How can a small helical binder cover exposed hydrophobic side chains while also satisfying the charges and backbone groups around them? That is the problem posed by this site on a START domain-containing protein from Gammaproteobacteria, where aromatic rings lie among polar helices and loops.

Target: MRKSLKLLALPLCLLFATSSAQAAKDDDLDELQTKLTNQWTMVKNDQRHNLKTFAKQEDGKRFRSFKVEATLDGDMASFVRMITDFESYKKWSWQVLESKLLKKVSPTEYFFYVTHDAPYGVPDRDIILRMVIEPQSANRPFLTVRFNAVPDYAPERPPYVRMLAEDMSAKITPLPNGKLHVINEGYVDPGGAMPSWSINFVQRNAPYSTLLGMSRRLKQDDLINSQAPLPFAVYNADNLP

Starting minibinder, 77 residues: MRLTEEEVRKRLDEFLEVAPSLSYEEYEEAFSEMYRILFSYFIRIAFEEGKLSEEELRMYREFMKAFQENLDRLARE

A model of the two together, with the target as the first chain:
Amino acid sequence: MRKSLKLLALPLCLLFATSSAQAAKDDDLDELQTKLTNQWTMVKNDQRHNLKTFAKQEDGKRFRSFKVEATLDGDMASFVRMITDFESYKKWSWQVLESKLLKKVSPTEYFFYVTHDAPYGVPDRDIILRMVIEPQSANRPFLTVRFNAVPDYAPERPPYVRMLAEDMSAKITPLPNGKLHVINEGYVDPGGAMPSWSINFVQRNAPYSTLLGMSRRLKQDDLINSQAPLPFAVYNADNLP
Amino acid sequence: MRLTEEEVRKRLDEFLEVAPSLSYEEYEEAFSEMYRILFSYFIRIAFEEGKLSEEELRMYREFMKAFQENLDRLARE
Repeated sequence: MRKSLKLLALPLCLLFATSSAQAAKDDDLDELQTKLTNQWTMVKNDQRHNLKTFAKQEDGKRFRSFKVEATLDGDMASFVRMITDFESYKKWSWQVLESKLLKKVSPTEYFFYVTHDAPYGVPDRDIILRMVIEPQSANRPFLTVRFNAVPDYAPERPPYVRMLAEDMSAKITPLPNGKLHVINEGYVDPGGAMPSWSINFVQRNAPYSTLLGMSRRLKQDDLINSQAPLPFAVYNADNLP
Repeated sequence: MRLTEEEVRKRLDEFLEVAPSLSYEEYEEAFSEMYRILFSYFIRIAFEEGKLSEEELRMYREFMKAFQENLDRLARE
């Protein structure tokens, strides 16, 4: 049996969320069970990595939504090569076991397949994702990536549990001195019967871990020195169109 | 897998001891295994007993501390 979603007065928890980096550490598991409001609440402020994470709970959704804001070392070419190397998501993305391309529709639209590791006794998940990229242009110095789950794109593959929803977007803006500003936000429904706190653990920690994984991946020589063709033109801060 | 609290604690202590010395690939494998074990145990206890005890909360905090510290180290490497 599990605890109810909220043990104490919801308004009190809401009032303290904006200054809650230290409080979140003190109430780790209870925090995962606390219902949040539909306003962004800061969960983590990692000044060492210039990384902030936020969460909210929208009415009608079982799980929290996330937002991560970070400044990474890297250039736009490496970033685009990283996200379009569909066989290598395990090198940087939270607990990916396998990833592979299913279909390239265009230089900016892809369908790909990902499997995610789960605790023992809980079936691993799979997900089919449609990725759509909006490249930089003269009026838009940033690149946008959207991911949406398309669970019916291919038959279910037991023993995996097909994830029901993922709606994620990232906005990547090149900055001076070889840096990228990243805002990533989204929502994930892993499907199946799992306690909400265990899913909220993943929601709280996977975006943070993935951004640190991106930071590490973008510094690796095989990616930096890659000669793989880019699917479209990209620009850093010093050569924006 | 149906490990006792004592067995889970032993696995966690072993992970905490070795994780700081692991390469990225070794750490990712060890973390994934510890996550599978620890959260399998937590989910089972929550279903069977309705809540986690103070010891399980300590295990969670120790795991989270190690997670943060080792990710920070490996992100620098």

Nothing here is measured in a lab: the structures are computed, and each effect is judged from the predicted interface. Every mutant carries one or two swaps in the working design, the best binder so far, and is compared with it.

## R36K and F42L

In the binder's second helix, Arg36 has no stable partner and Phe42 rests on target Trp197. Do R36K and F42L together do anything to binding?

Yes, they greatly strengthen predicted binding, and both enter the working design. The binder shifts, and Lys36 lies along the target loop from Asp117 to Tyr120, forming a salt bridge with Asp117 and a backbone-to-backbone hydrogen bond with Tyr120. Leu42 makes no lasting contact in this model. Anchoring the loop probably helps, though neither swap is tested alone.

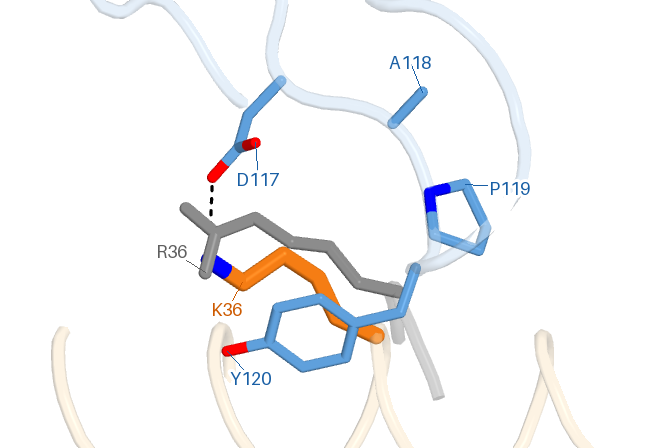
R36K beside target Asp117 to Tyr120, with the old side chain gray, the new one orange and target residues blue. Here and below, any dashes link polar atoms that lie close in one sampled model; the description keeps to bonds found in a majority of the models.

## A46M

Binder Ala46, in the second helix, makes no consistent target contact. Would dropping A46M mean missing a better binder?

No, predicted binding declines. Met46 reaches target Trp197, but the binder moves and its Gln68 loses hydrogen bonds to target Lys44 and Tyr208. The added contact may not repay that displacement.

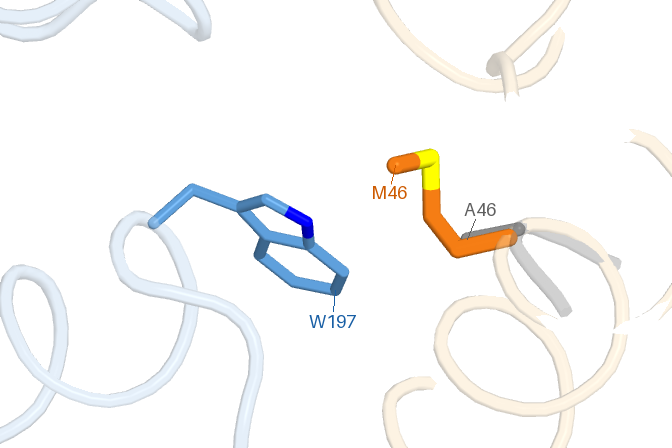
A46M near target Trp197, with the old binder laid onto the new pose.

## S40V

Binder Ser40 sits against target Pro119 and Tyr120, hydrogen bonding to the latter's backbone. Is S40V worth pursuing?

No, it is predicted to bind far worse, and the binder can no longer be placed reliably. Valine lacks the hydroxyl and branches close to the backbone, so it may crowd the target loop.

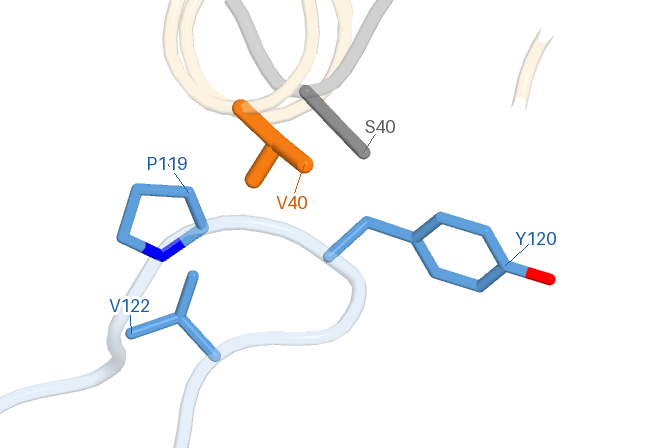
S40V with target Pro119, Tyr120 and Val122.

## E28R

Glu28, early in the binder's second helix, has no regular target partner. Does E28R affect binding at all?

Yes, it strengthens modelled binding and joins the working design. Arg28 hydrogen bonds to the backbone of target Lys90 and Ser93. Arginine can donate hydrogen bonds to carbonyl oxygens, as charged glutamate cannot, which likely explains the gain.

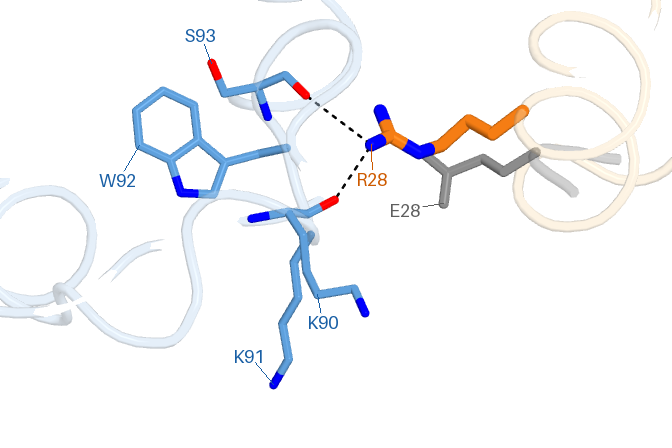
E28R with target Lys90, Lys91, Trp92 and Ser93.

## I37D

Binder Ile37 leans on target Tyr120 from the second helix. Would skipping I37D overlook a better binder?

No, binding is expected to weaken. Asp37 still touches Tyr120, but binder Glu33 loses contact with that tyrosine and binder Lys36 loses its backbone bond to it. A carboxylate is probably a poorer neighbor for the ring than a hydrocarbon.

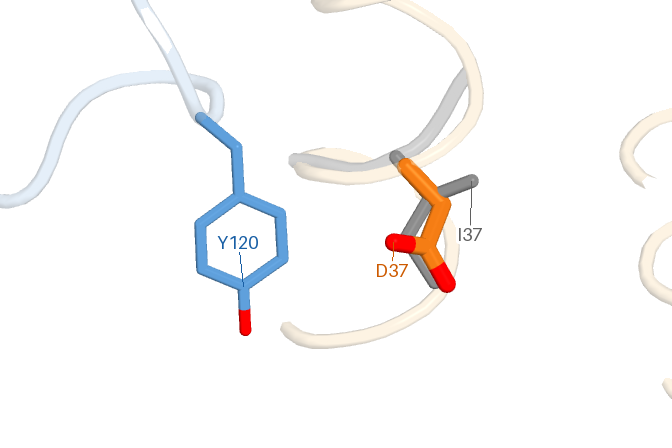
I37D beside target Tyr120.

## Y24Q and R76W

Binder Tyr24 lies against target Leu212 and Arg216, while Arg76, in the binder's third helix, sits near the like charge of target Arg48. Is Y24Q with R76W worth taking further?

No, predicted binding is far worse, with no dependable bound arrangement. Losing the tyrosine's packing or accommodating a bulky tryptophan could outweigh any relief of repulsion, but the effects cannot be separated.

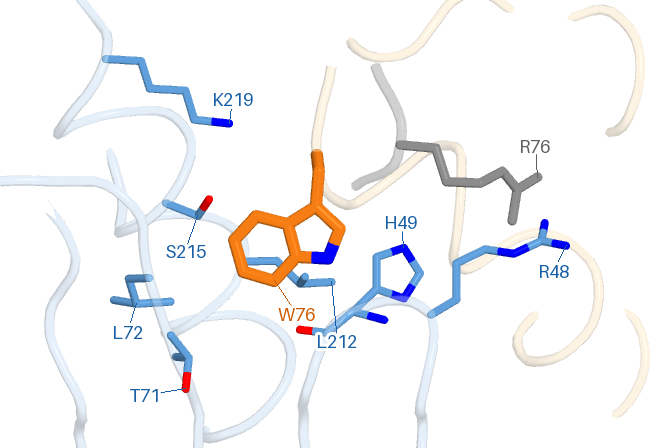
R76W with target residues including Arg48, His49 and Leu212.

## M64E

Met64, in the binder's third helix, contacts target Phe201 and Asn205. Does M64E make any difference?

Yes, computed binding improves, and the swap is carried forward. Glu64 keeps both contacts, adding a salt bridge to target Arg204 and a hydrogen bond to Asn205. Binder Tyr60 also engages target Trp197. Glutamate seems to suit this boundary, its carbon stem beside the ring and its charged tip among polar groups.

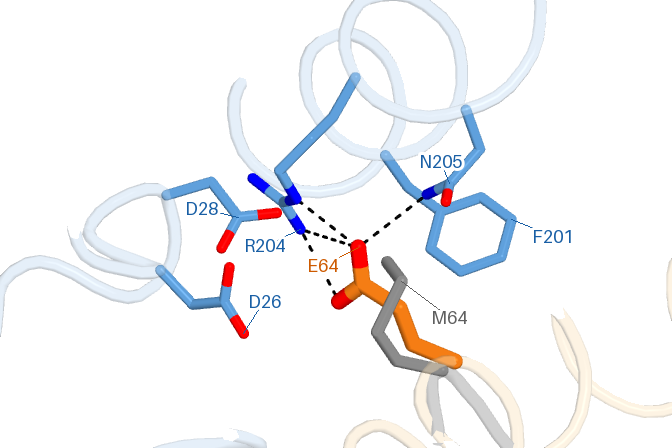
M64E with target residues including Phe201, Arg204 and Asn205.

## A75K

Near the binder's end, Ala75 touches target His49 and hydrogen bonds to it through its own backbone. Would leaving out A75K sacrifice a better binder?

No, predicted binding falls. Lys75 instead meets target Leu212 and Lys219, and the binder shifts, parting its Tyr35 from target Phe201 and its Phe39 from target Trp197. The long side chain may not fit where alanine sits.

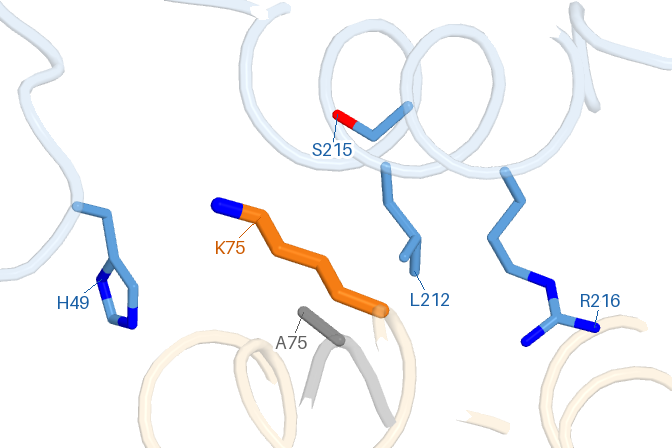
A75K with target His49, Leu212, Ser215 and Arg216, the old binder overlaid on the new pose.

## L42Y

In the working design, binder Leu42 now touches target Trp197. Does L42Y merit pursuing?

No, its modelled binding is far weaker. Tyr42 still reaches Trp197, but binder Leu52 and Tyr60 lose their hold on that residue. The larger ring plausibly disrupts their shared packing.

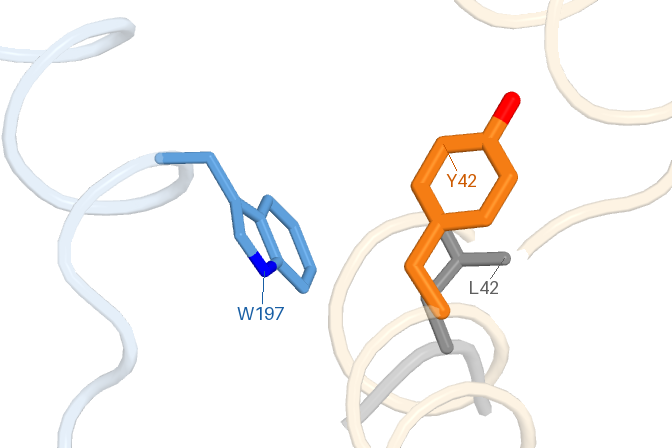
L42Y beside target Trp197.

## I37F and F39Q

Binder Ile37 touches target Tyr120, and binder Phe39 nestles among target Pro119, Trp197, Ser198 and Phe201. Do I37F and F39Q change binding?

Yes, they weaken it in the prediction. The binder shifts, with Phe37 still on Tyr120 but Gln39 retaining only Pro119. Lost hydrophobic packing at position 39 is a likely cause, although neither swap is isolated.

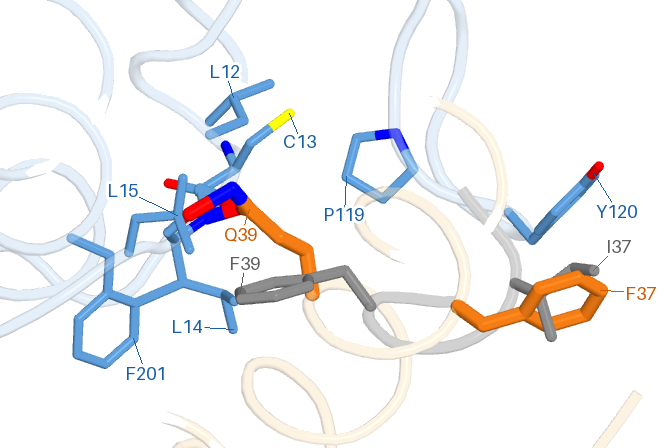
F39Q and I37F with target residues including Pro119, Tyr120 and Phe201.

## F39L and R76Q

Binder Phe39 spans from target Pro119 to the helix bearing Phe201, and binder Arg76 lies against target Arg48 and His49. Would discarding F39L with R76Q mean missing an improvement?

No, the pair is predicted to bind worse. Gln76 replaces a like-charge encounter with a hydrogen bond to Arg48, but Leu39 no longer reaches Phe201. That loss may outweigh the new bond.

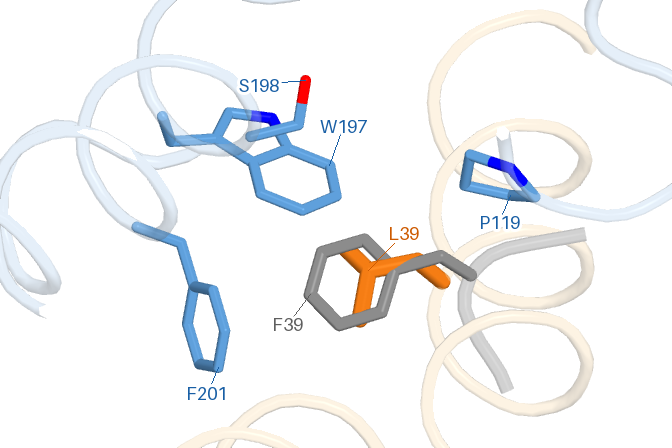
F39L with target Pro119, Trp197, Ser198 and Phe201.

## F39M

Binder Phe39 touches the target aromatics Trp197 and Phe201, along with Pro119 and Ser198. Is F39M worth following up?

No, computed binding is weaker. Met39 keeps Pro119 and Phe201 but gives up Trp197 and Ser198. A flexible chain apparently covers this patch less well than a broad ring.

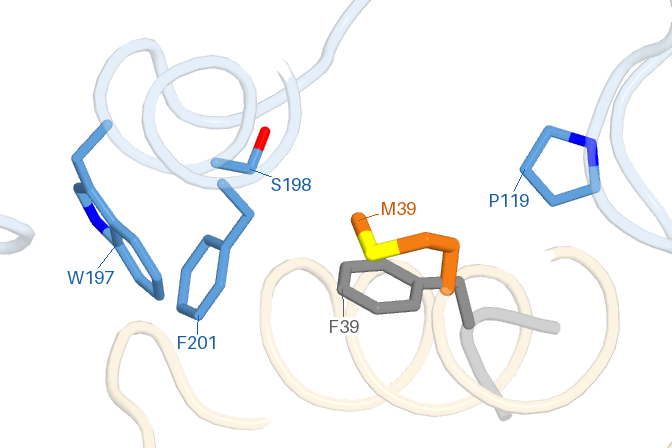
F39M among target Pro119, Trp197, Ser198 and Phe201.

## S32R and F47L

In the binder's second helix, Ser32 hydrogen bonds to target Gln95, while Phe47 has no persistent target contact. Do S32R and F47L have any effect?

Yes, they sharply weaken predicted binding. The binder sits differently, with Arg32 forming a salt bridge to target Asp117 and touching Tyr120. Arginine may compete with binder Lys36 for that loop, though F47L could also contribute.

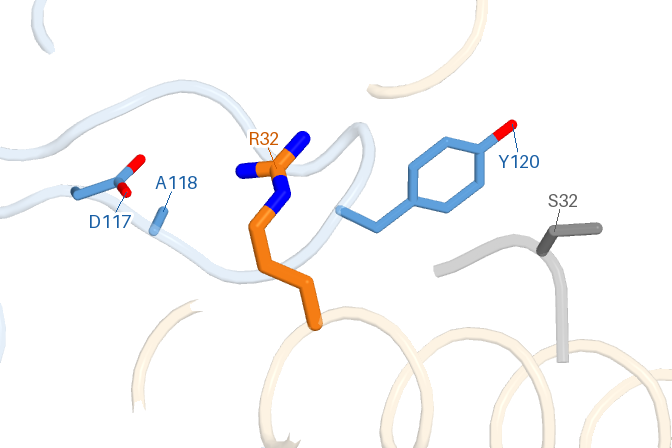
S32R with target Asp117, Ala118 and Tyr120, the old binder superimposed on the new pose.

## F39I

Binder Phe39 links target Pro119 with Trp197, Ser198 and Phe201. Would passing over F39I forfeit a better binder?

No, modelled binding drops steeply. Ile39 touches only Pro119, and binder Lys36 loses its backbone bond to target Tyr120. Shape evidently matters as well as hydrophobicity: isoleucine is probably too short and too closely branched.

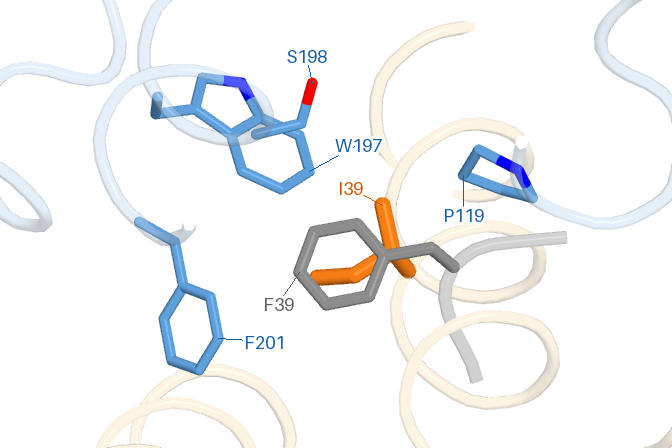
F39I with target Pro119, Trp197, Ser198 and Phe201.

## E25A

Binder Glu25, in the second helix, only grazes target Gln220. Is E25A worth pursuing?

Not for binding, which is predicted to stay about the same, so the swap is not kept. Ala25 has no stable partner, suggesting that this position contributes little.

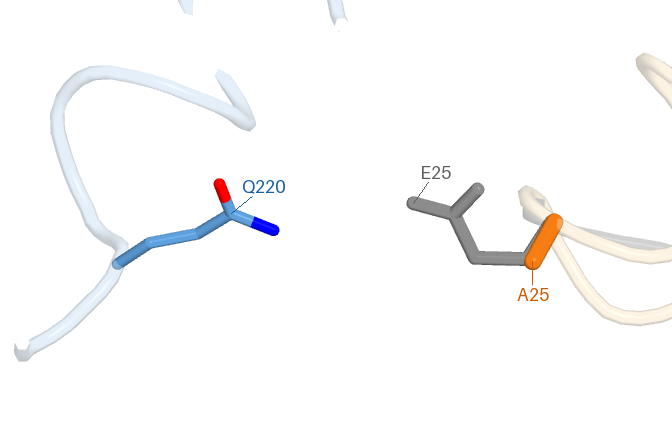
E25A near target Gln220.

## F39M and S40G

Binder Phe39 covers the patch around target Pro119 and Phe201, and binder Ser40 bonds to the backbone of target Tyr120. Do F39M and S40G together alter binding?

Not really: the prediction is about neutral, and the working design stands. Met39 touches Pro119 and Phe201, while Gly40 just brushes the loop. Since F39M alone fares worse, glycine appears to compensate, perhaps by leaving room for the helix to settle. The serine's hydrogen bond seems dispensable in this setting.

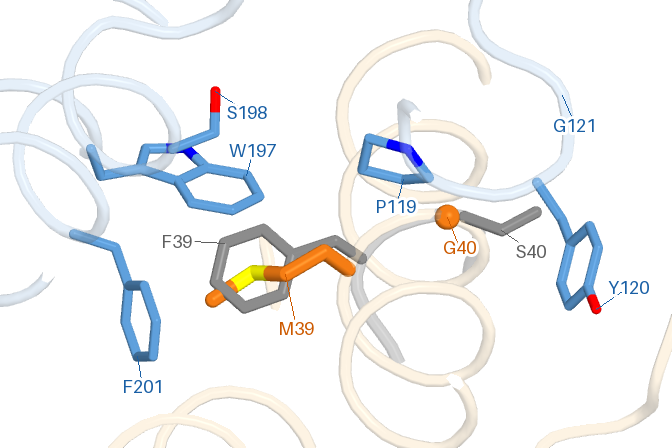
F39M and S40G with target residues including Pro119, Tyr120, Trp197 and Phe201.

## The resulting design

The best design overall carries E28R, R36K, F42L and M64E, and is predicted to bind far better than the start.

Sequence: MRLTEEEVRKRLDEFLEVAPSLSYEEYREAFSEMYKILFSYLIRIAFEEGKLSEEELRMYREFEKAFQENLDRLARE

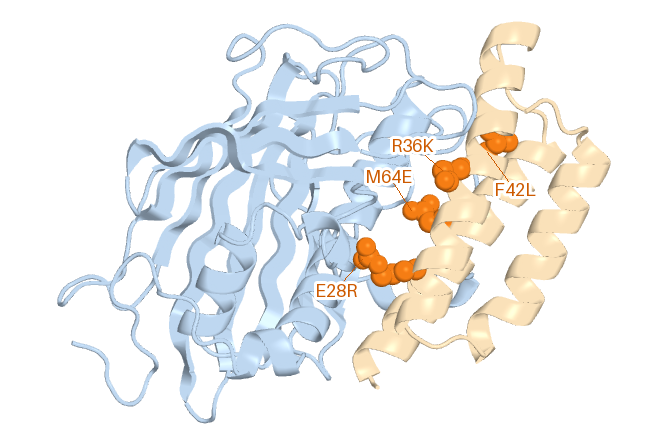
The final complex, with the target pale blue, the binder pale orange and side chains that differ from the start as orange spheres.

## What this target wants

The predictions favor phenylalanine at binder position 39, bridging target Pro119, Trp197 and Phe201, with binder Leu42 and Tyr60 sharing Trp197. Along the target's Asp117 to Tyr120 loop, they favor a binder with Lys36, a nonpolar residue such as Ile37 and a small side chain at 40.

Around that center, they reward polar groups with partners in reach: binder Arg28 for the target backbone near Lys90, and binder Glu64 for target Arg204 and Asn205. Binder Tyr24 and Ser32 look worth retaining, though the evidence comes only from paired swaps.

They disfavor aliphatic or polar replacements at binder position 39 on the whole, branching at 40, an acid at 37 and extra bulk at 42, 46 or 75. In these models, a new contact tends not to pay when it displaces established ones.